# Mutating an antibody Fv against cold shock protein CspA

The starting design is an antibody Fv modelled on the exposed β-sheet face of cold shock protein CspA from Alphaproteobacteria.

Target sequence: MAAGTVKWFNAQKGFGFIQPEDGSADAFVHISAVEQAGQQTLSEGQAVTYDLERGRNGKSSAVNLKIG

Starting design: VH: QVQLPESGPRLVKPSETLSLTCSVSGESITREKNFYTWIRQHPGKGLEWIGNIYYMEPTKYSPSLKTRLTISIDTSKNQFYLRLNSATAADTAVYYCARVHVIKLSGGGTTSVMDVWGQGTTVTVSS VL: DIVMTQSPLSLPVTPGEPASISCRSSQSLLLSNGKNYLDWYLQKPGQSPQLLIYLASKRASGVPDRFSGSGSGTYFTLKISRVEAEDVGVYYCMQNHDALDTFGQGTKVEIK

A model of the two together, with the target as the first chain:
Amino acid sequence: MAAGTVKWFNAQKGFGFIQPEDGSADAFVHISAVEQAGQQTLSEGQAVTYDLERGRNGKSSAVNLKIG
Amino acid sequence: QVQLPESGPRLVKPSETLSLTCSVSGESITREKNFYTWIRQHPGKGLEWIGNIYYMEPTKYSPSLKTRLTISIDTSKNQFYLRLNSATAADTAVYYCARVHVIKLSGGGTTSVMDVWGQGTTVTVSS
Amino acid sequence: DIVMTQSPLSLPVTPGEPASISCRSSQSLLLSNGKNYLDWYLQKPGQSPQLLIYLASKRASGVPDRFSGSGSGTYFTLKISRVEAEDVGVYYCMQNHDALDTFGQGTKVEIK
Repeated sequence: MAAGTVKWFNAQKGFGFIQPEDGSADAFVHISAVEQAGQQTLSEGQAVTYDLERGRNGKSSAVNLKIG
Repeated sequence: QVQLPESGPRLVKPSETLSLTCSVSGESITREKNFYTWIRQHPGKGLEWIGNIYYMEPTKYSPSLKTRLTISIDTSKNQFYLRLNSATAADTAVYYCARVHVIKLSGGGTTSVMDVWGQGTTVTVSS
Repeated sequence: DIVMTQSPLSLPVTPGEPASISCRSSQSLLLSNGKNYLDWYLQKPGQSPQLLIYLASKRASGVPDRFSGSGSGTYFTLKISRVEAEDVGVYYCMQNHDALDTFGQGTKVEIK
């Protein structure tokens, strides 16, 4: 479980980035995770909590998003 | 300065695979606000979007080409690729690669624009 | 797919005169943030396309102020207040409303 602030999100292209509060590398977030959290998009500056899930390509993305 | 030269064979035989490379120079292909696209232009016709690729994501493809199309990326070579299987004469076109840059809006939200284009490469599919 | 329809397809112009190009979309390009996701590109003879206008009305960097875009929803207009010889080429509108980009057919502007 990690916490961060939305850096930016583009709903049309379906992805964006979260800035972790611990100062680690920005976390990629796909629109599918946003929709699973009941949202259509994310706003810059929005506080979120999430898990990092390592994909089959070896790259991590934010999943299990919770707003707030 | 960012440049996106396209390269690959200019003549492709029918039923073979059309394969192109876009080399990104002047910046890393992994910059988070940038993603990449292939566009083509048939002789005497307009622009047609083929698909987008972002280094962290599965590709997005034009529905009309999806069954024959693969777009891939190699971050270590700073390149992305187009493969179009089972080529026909209808695939004859000038092929462009372009950078899509995400712009943050002052009132909130984002947009994206194709702000850097390659010079284009002509591919002819003919016997 | 969102279908984009341009008019006219061919536009002969006299230098110094105004020009106007229209673009219609099969669906509204207005999103809930109040922005119209419609871009204009220019392809000069022998060149790659270049961005001209984004979000219906915002000029890209380096684009002269004689170019202006307007419109909302399903109907958009690009205007050139005084056409110059360097403005010849093919103008494309493009919807940036969803993940599946689509272009209009293009409007060829040429000196008559």

All structures and binding effects here are computed predictions, not experimental findings. Binder residues are marked HC (heavy chain) or LC (light chain), and unmarked residues belong to the target. Numbering is sequential along each chain and follows no antibody scheme.

HC Tyr54 lies against Phe15, Phe17 and Phe28, flanked by HC Phe35 and HC Met56. HC Lys33, HC Val102 and HC Lys104 gather around Trp8, while HC Thr110 hydrogen-bonds to Asn10 and the Phe9 backbone. Salt bridges join HC Glu32 to Lys7, HC Lys104 to Glu44 and LC Asp101 to Lys13. The light chain meets the loop carrying Gln12 and Lys13.

Each trial starts from the running best, and its mutations carry forward only if they improve on it.

## Trial 1

HC K33Y + Y54F is predicted to bind far more tightly than the start and becomes the running best. HC Tyr33 keeps the old lysine's contact with Trp8 and also reaches Lys7. HC Phe54 touches the same phenylalanines as the tyrosine did. Removing a positive charge near Lys7 and a hydroxyl from a nonpolar patch could both help, but their effects are not separated.

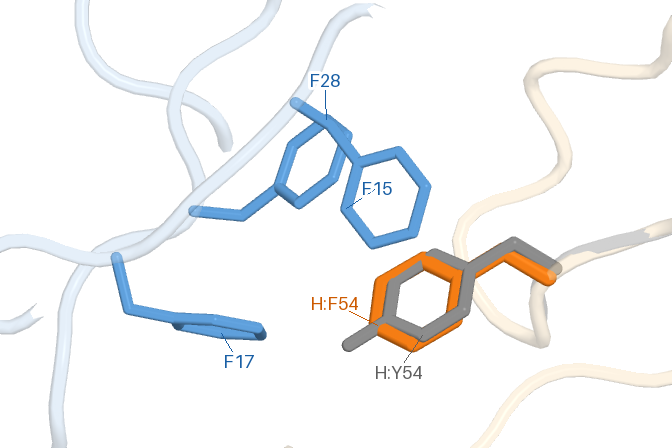
HC Y54F beside target Phe15, Phe17 and Phe28, with the old side chain gray, the new one orange and target residues blue. These views use one predicted model apiece and draw its polar contacts as dashes; the text follows the consensus of the predictions, so the two can differ.

## Trial 2

With HC Y33Q + F35E + T110A, computed binding goes down sharply. No reliable pose emerges, so only the old contacts offer clues. The mutations remove the rings that lay against Lys7, Trp8, Lys13 and Phe15, along with the threonine hydroxyl beside Phe9 and Asn10.

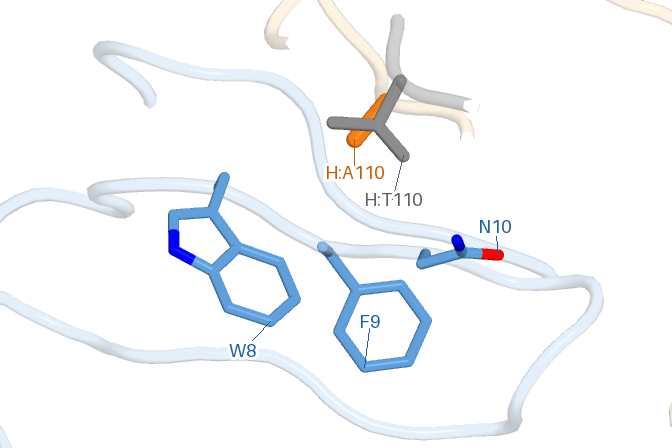
HC T110A with target Trp8, Phe9 and Asn10.

## Trial 3

HC E32D + Y33H + V102I + LC Y37F underperforms in silico by a wide margin. HC Asp32 still pairs with Lys7 and adds a bridge to Lys59, and HC Ile102 reaches Asn10 as well as Trp8. However, HC His33 gives up Lys7 while hydrogen-bonding to Trp8, and LC Asn96 loses its bond to Lys13. LC Phe37 loses only a marginal touch on Gln12. The new polar contacts apparently cannot offset what is lost.

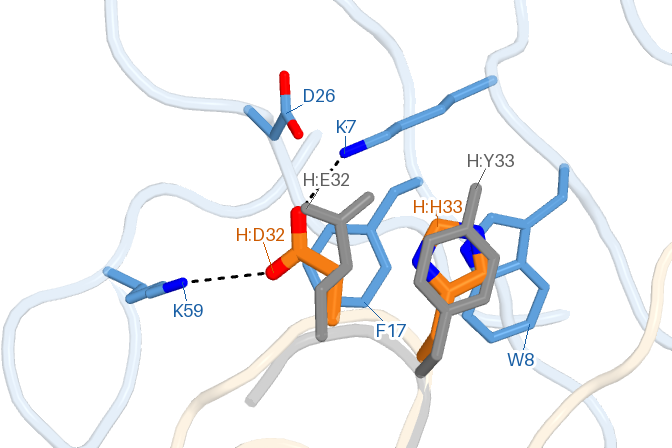
HC E32D + Y33H with target Lys7, Trp8, Phe17, Asp26 and Lys59.

## Trial 4

Predicted binding is greatly reduced by HC E32Y + Y33I + K104D + LC H97S. The complex cannot be modelled with confidence. Likely costs include the salt bridge to Lys7, the ring against Trp8 and a charge reversal that would set HC Asp104 against Glu44. LC His97 only grazed Gln12.

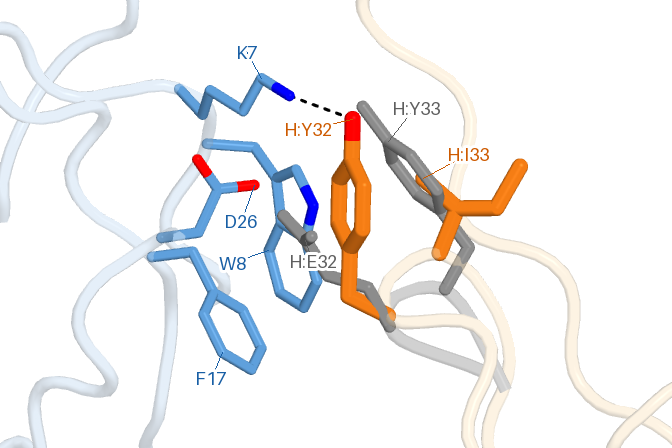
HC E32Y + Y33I with target Lys7, Trp8, Phe17 and Asp26.

## Trial 5

HC M56F + P58V + K60Y is predicted to boost binding and becomes the running best. HC Phe56 keeps the methionine's contacts with Phe28 and Lys59 and adds Phe17. HC Val58 extends from His30 to Phe28. HC Tyr60 rests against Lys13, which the old lysine hardly reached. Fuller cover of the aromatic patch and less positive charge near Lys13 plausibly outweigh the hydrogen bonds lost by HC Tyr55 and LC Asn96.

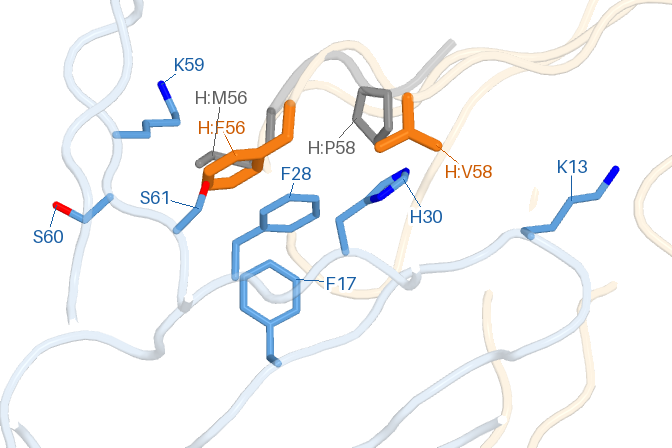
HC M56F + P58V with target residues including Phe17, Phe28, His30 and Lys59.

## Trial 6

Computed binding goes up with HC R31N + G109S + S112T + LC L31D, and all four mutations carry forward. Their own contacts explain little: HC Asn31 and HC Ser109 make no lasting contact, HC Thr112 brushes Asn10, and LC Asp31 brushes Gln12. The gain may be indirect. HC Tyr60 now hydrogen-bonds to the Lys13 backbone, HC Gly108 pairs backbone to backbone with Glu44, and LC Tyr37 settles against Gln12.

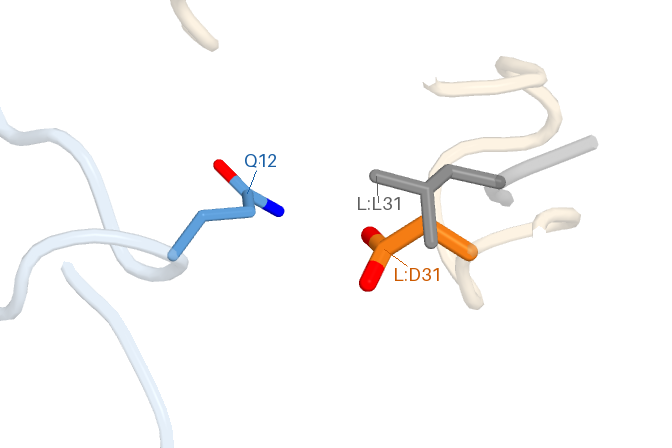
LC L31D beside target Gln12.

## Trial 7

HC E32V + F54W + V58D is predicted to bind much more weakly. HC Val32 still touches Lys7 but cannot form the salt bridge. HC Trp54 keeps only Phe15, suggesting that the larger ring fits poorly. HC Asp58 scarcely reaches Phe28, whose nonpolar face is probably a poor neighbour for a carboxylate.

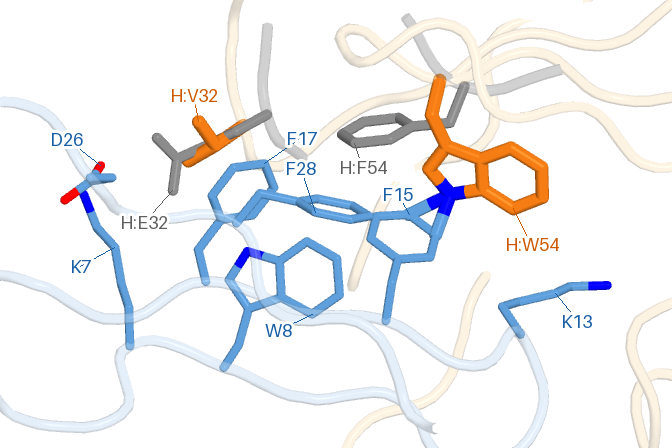
HC E32V + F54W with target residues including Lys7, Phe15, Phe17 and Phe28.

## Trial 8

HC F54Y + F56E + T112S is predicted to diminish binding severely. HC Tyr54 retains the phenylalanine contacts, and HC Ser112 stays peripheral. The clearest change is at HC Glu56, which trades packing against Phe17, Phe28 and Lys59 for a hydrogen bond to Asn57. Uncovering those rings is a plausible cost, though HC Thr110 also slips off Trp8.

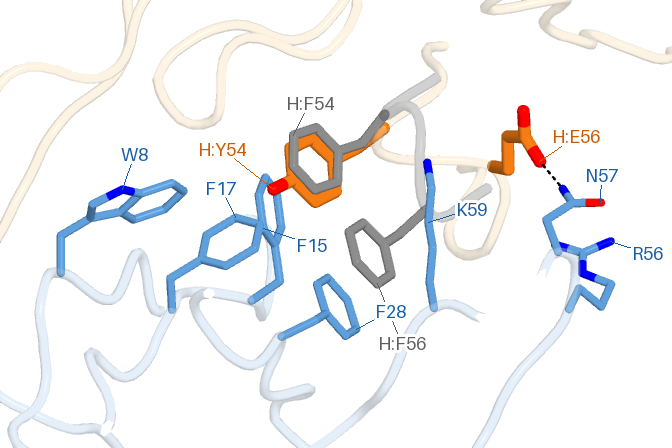
HC F56E + F54Y with target residues including Phe15, Phe17, Phe28, Asn57 and Lys59.

## Trial 9

For HC T110I + LC A99S, predicted binding is strongly reduced. HC Ile110 lies against Trp8 and Asn10 but lacks a hydroxyl, and the hydrogen bonds to Phe9 and Asn10 disappear. LC Ser99 loses the backbone bonds that alanine made with Gln12 and Lys13. HC Tyr33 and HC Phe35 also lose some packing, so these polar anchors may help seat the wider interface.

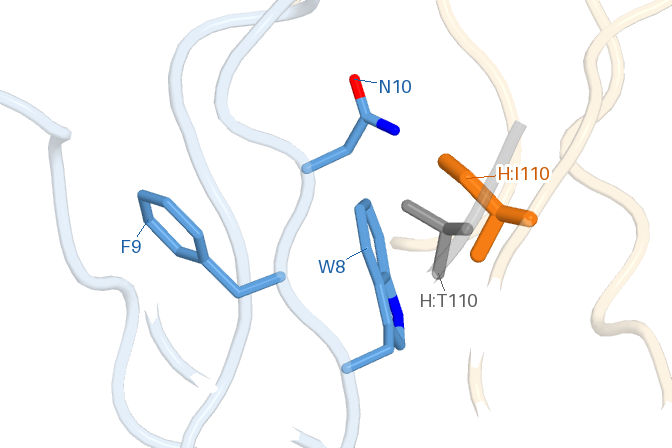
HC T110I with target Trp8, Phe9 and Asn10.

## Trial 10

HC F56W + G107E leaves predicted binding essentially unchanged, and the running best stands. HC Trp56 covers Phe17, Phe28 and Lys59 as phenylalanine did, so this site seems to have room for a larger ring. HC Glu107 finds no steady partner, where glycine grazed Ser43. A new salt bridge from HC Glu57 to Lys59 comes with no net gain.

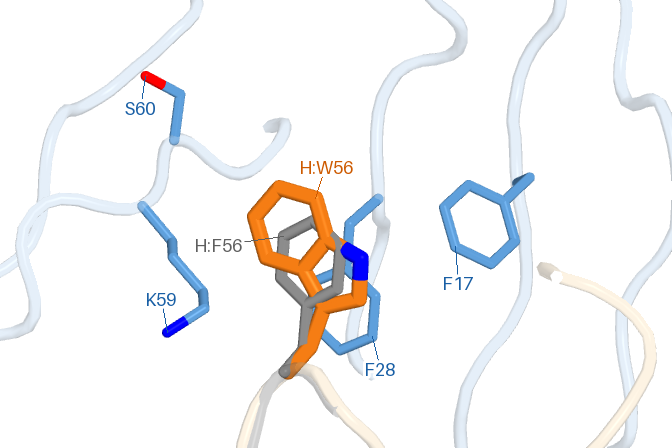
HC F56W with target Phe17, Phe28, Lys59 and Ser60.

## Trial 11

HC Y33N + F56Y + T110I + LC A99S heavily underperforms in silico. There is no trustworthy pose to inspect. The set includes the pair from trial 9, which may be enough to explain the drop, and also removes the ring against Lys7 and Trp8. It says little about HC Tyr56 itself.

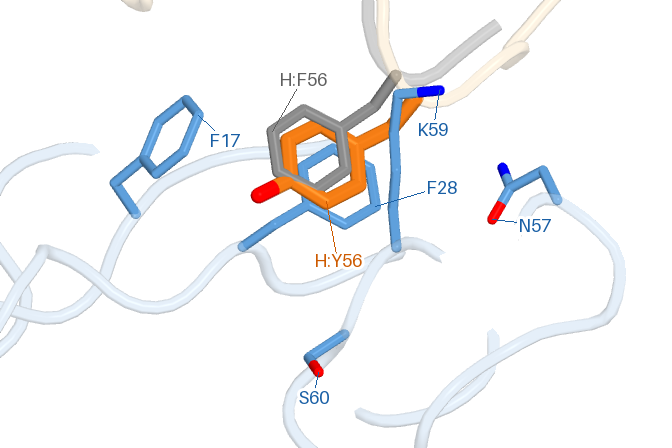
HC F56Y with target Phe17, Phe28, Asn57, Lys59 and Ser60.

## Trial 12

Restoring starting residues with HC N31R + F54Y + F56M + V58P gives a design predicted to bind more weakly. HC Tyr54 loses Phe17, HC Met56 holds only Lys59, and HC Pro58 leaves Phe28. HC Arg31 stays off the target. The result fits the idea that broad cover of the phenylalanine patch matters.

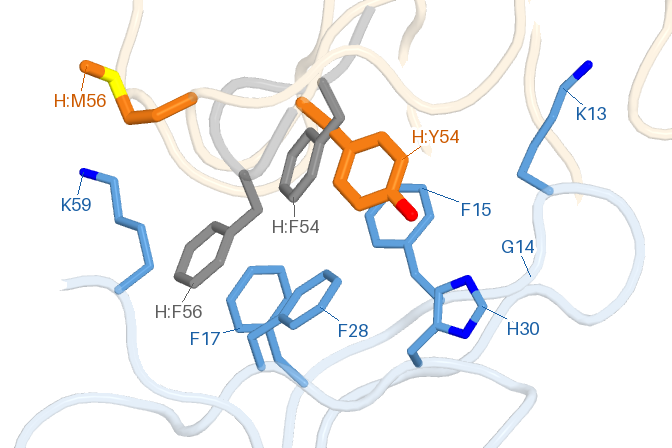
HC F56M + F54Y with target residues including Phe15, Phe17, Phe28 and Lys59.

## Trial 13

Computed binding goes down with HC Y33N + F35L + F56Y + T111N. HC Leu35 and HC Tyr56 keep their predecessors' partners, and HC Asn111 remains marginal. HC Asn33 replaces packing against Lys7 and Trp8 with a hydrogen bond to Trp8. That exchange may account for part of the loss, but it is not tested alone.

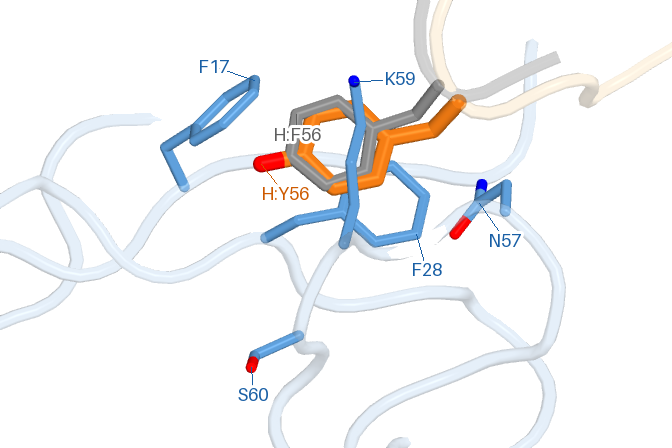
HC F56Y beside target Phe17, Phe28, Asn57, Lys59 and Ser60.

## Trial 14

HC Y33S + F35Y + G108K + LC D98T is predicted to bind far more weakly. The small HC Ser33 hardly reaches Trp8. HC Lys108 touches Glu44 but loses the backbone hydrogen bond, which may depend on glycine's flexibility. HC Tyr35 keeps Lys13 and Phe15, and LC Thr98 gains a backbone bond to Lys13, evidently too little to compensate.

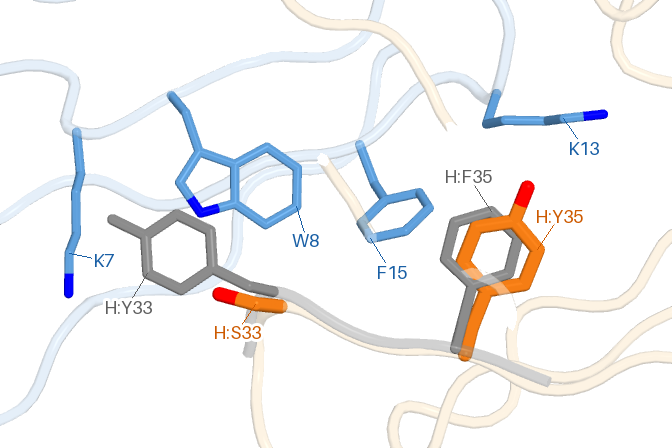
HC F35Y + Y33S with target Lys7, Trp8, Lys13 and Phe15.

## Trial 15

With HC Y55L + V102A, predicted binding is greatly reduced. Local contacts do not explain it well: HC Leu55 is as marginal as the tyrosine was, and HC Ala102 still meets Trp8. However, HC Phe54 loses Phe17 and Phe28, so one or both of the replaced residues may help position it.

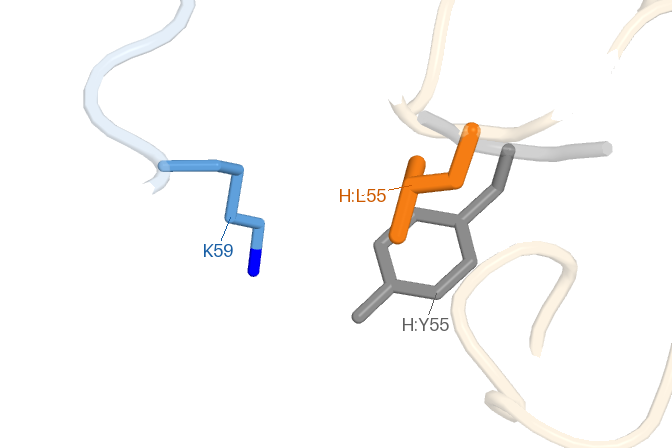
HC Y55L beside target Lys59.

## Trial 16

HC F54N + G108H + LC D31P + LC Y37F underperforms in silico. HC Asn54 retains only Phe15 and is probably too small and polar to span the patch. HC His108, like lysine before it, touches Glu44 without the backbone bond. LC Pro31 loses a faint contact with Gln12, while LC Phe37 still lies against that residue.

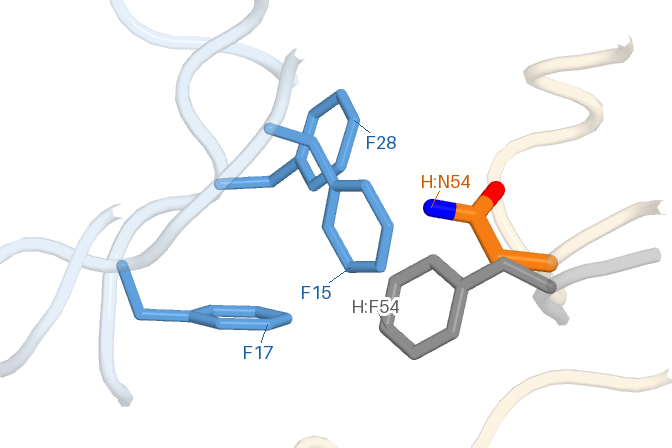
HC F54N with target Phe15, Phe17 and Phe28.

## The resulting design

The overall best is the design from trial 6, which carries HC R31N + K33Y + Y54F + M56F + P58V + K60Y + G109S + S112T + LC L31D. It is predicted to bind far more tightly than the start, with a confidently modelled interface.

Final design: VH: QVQLPESGPRLVKPSETLSLTCSVSGESITNEYNFYTWIRQHPGKGLEWIGNIFYFEVTYYSPSLKTRLTISIDTSKNQFYLRLNSATAADTAVYYCARVHVIKLSGGSTTTVMDVWGQGTTVTVSS VL: DIVMTQSPLSLPVTPGEPASISCRSSQSLLDSNGKNYLDWYLQKPGQSPQLLIYLASKRASGVPDRFSGSGSGTYFTLKISRVEAEDVGVYYCMQNHDALDTFGQGTKVEIK

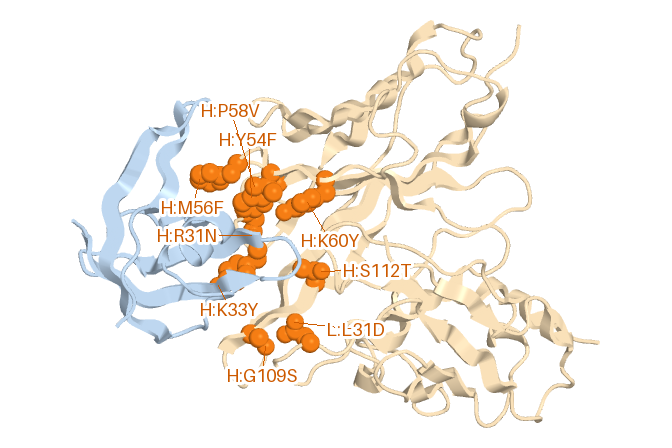
The whole final complex, with the target pale blue, the binder pale orange and side chains that differ from the start as orange spheres.

## What CspA wants from a binder

Every trial combines mutations, so preferences at single positions are inferences. Above all, the predictions favor nonpolar cover of the target's exposed rings. Phe15, Phe17 and Phe28 are best covered by HC Phe54, an aromatic residue at HC 56 and HC Val58, with HC Phe35 alongside. Tryptophan appears tolerated at HC 56 but loses contacts at HC 54. Around Trp8, the favored arrangement includes HC Tyr33 and HC Val102.

At the rim, the predictions favor complementary charges: HC Glu32 for Lys7, HC Lys104 for Glu44 and LC Asp101 for Lys13. They also favor HC Tyr60 against Lys13, the hydroxyl of HC Thr110 near Phe9 and Asn10, and the backbone bonds of HC Gly108 and LC Ala99.

They argue against acidic or small polar side chains over the aromatic patch, smaller replacements for HC Tyr33, bulk at HC 108 and loss of the polar anchors. Even a residue with little direct contact, such as HC Tyr55, may be worth keeping for the support it gives its neighbours.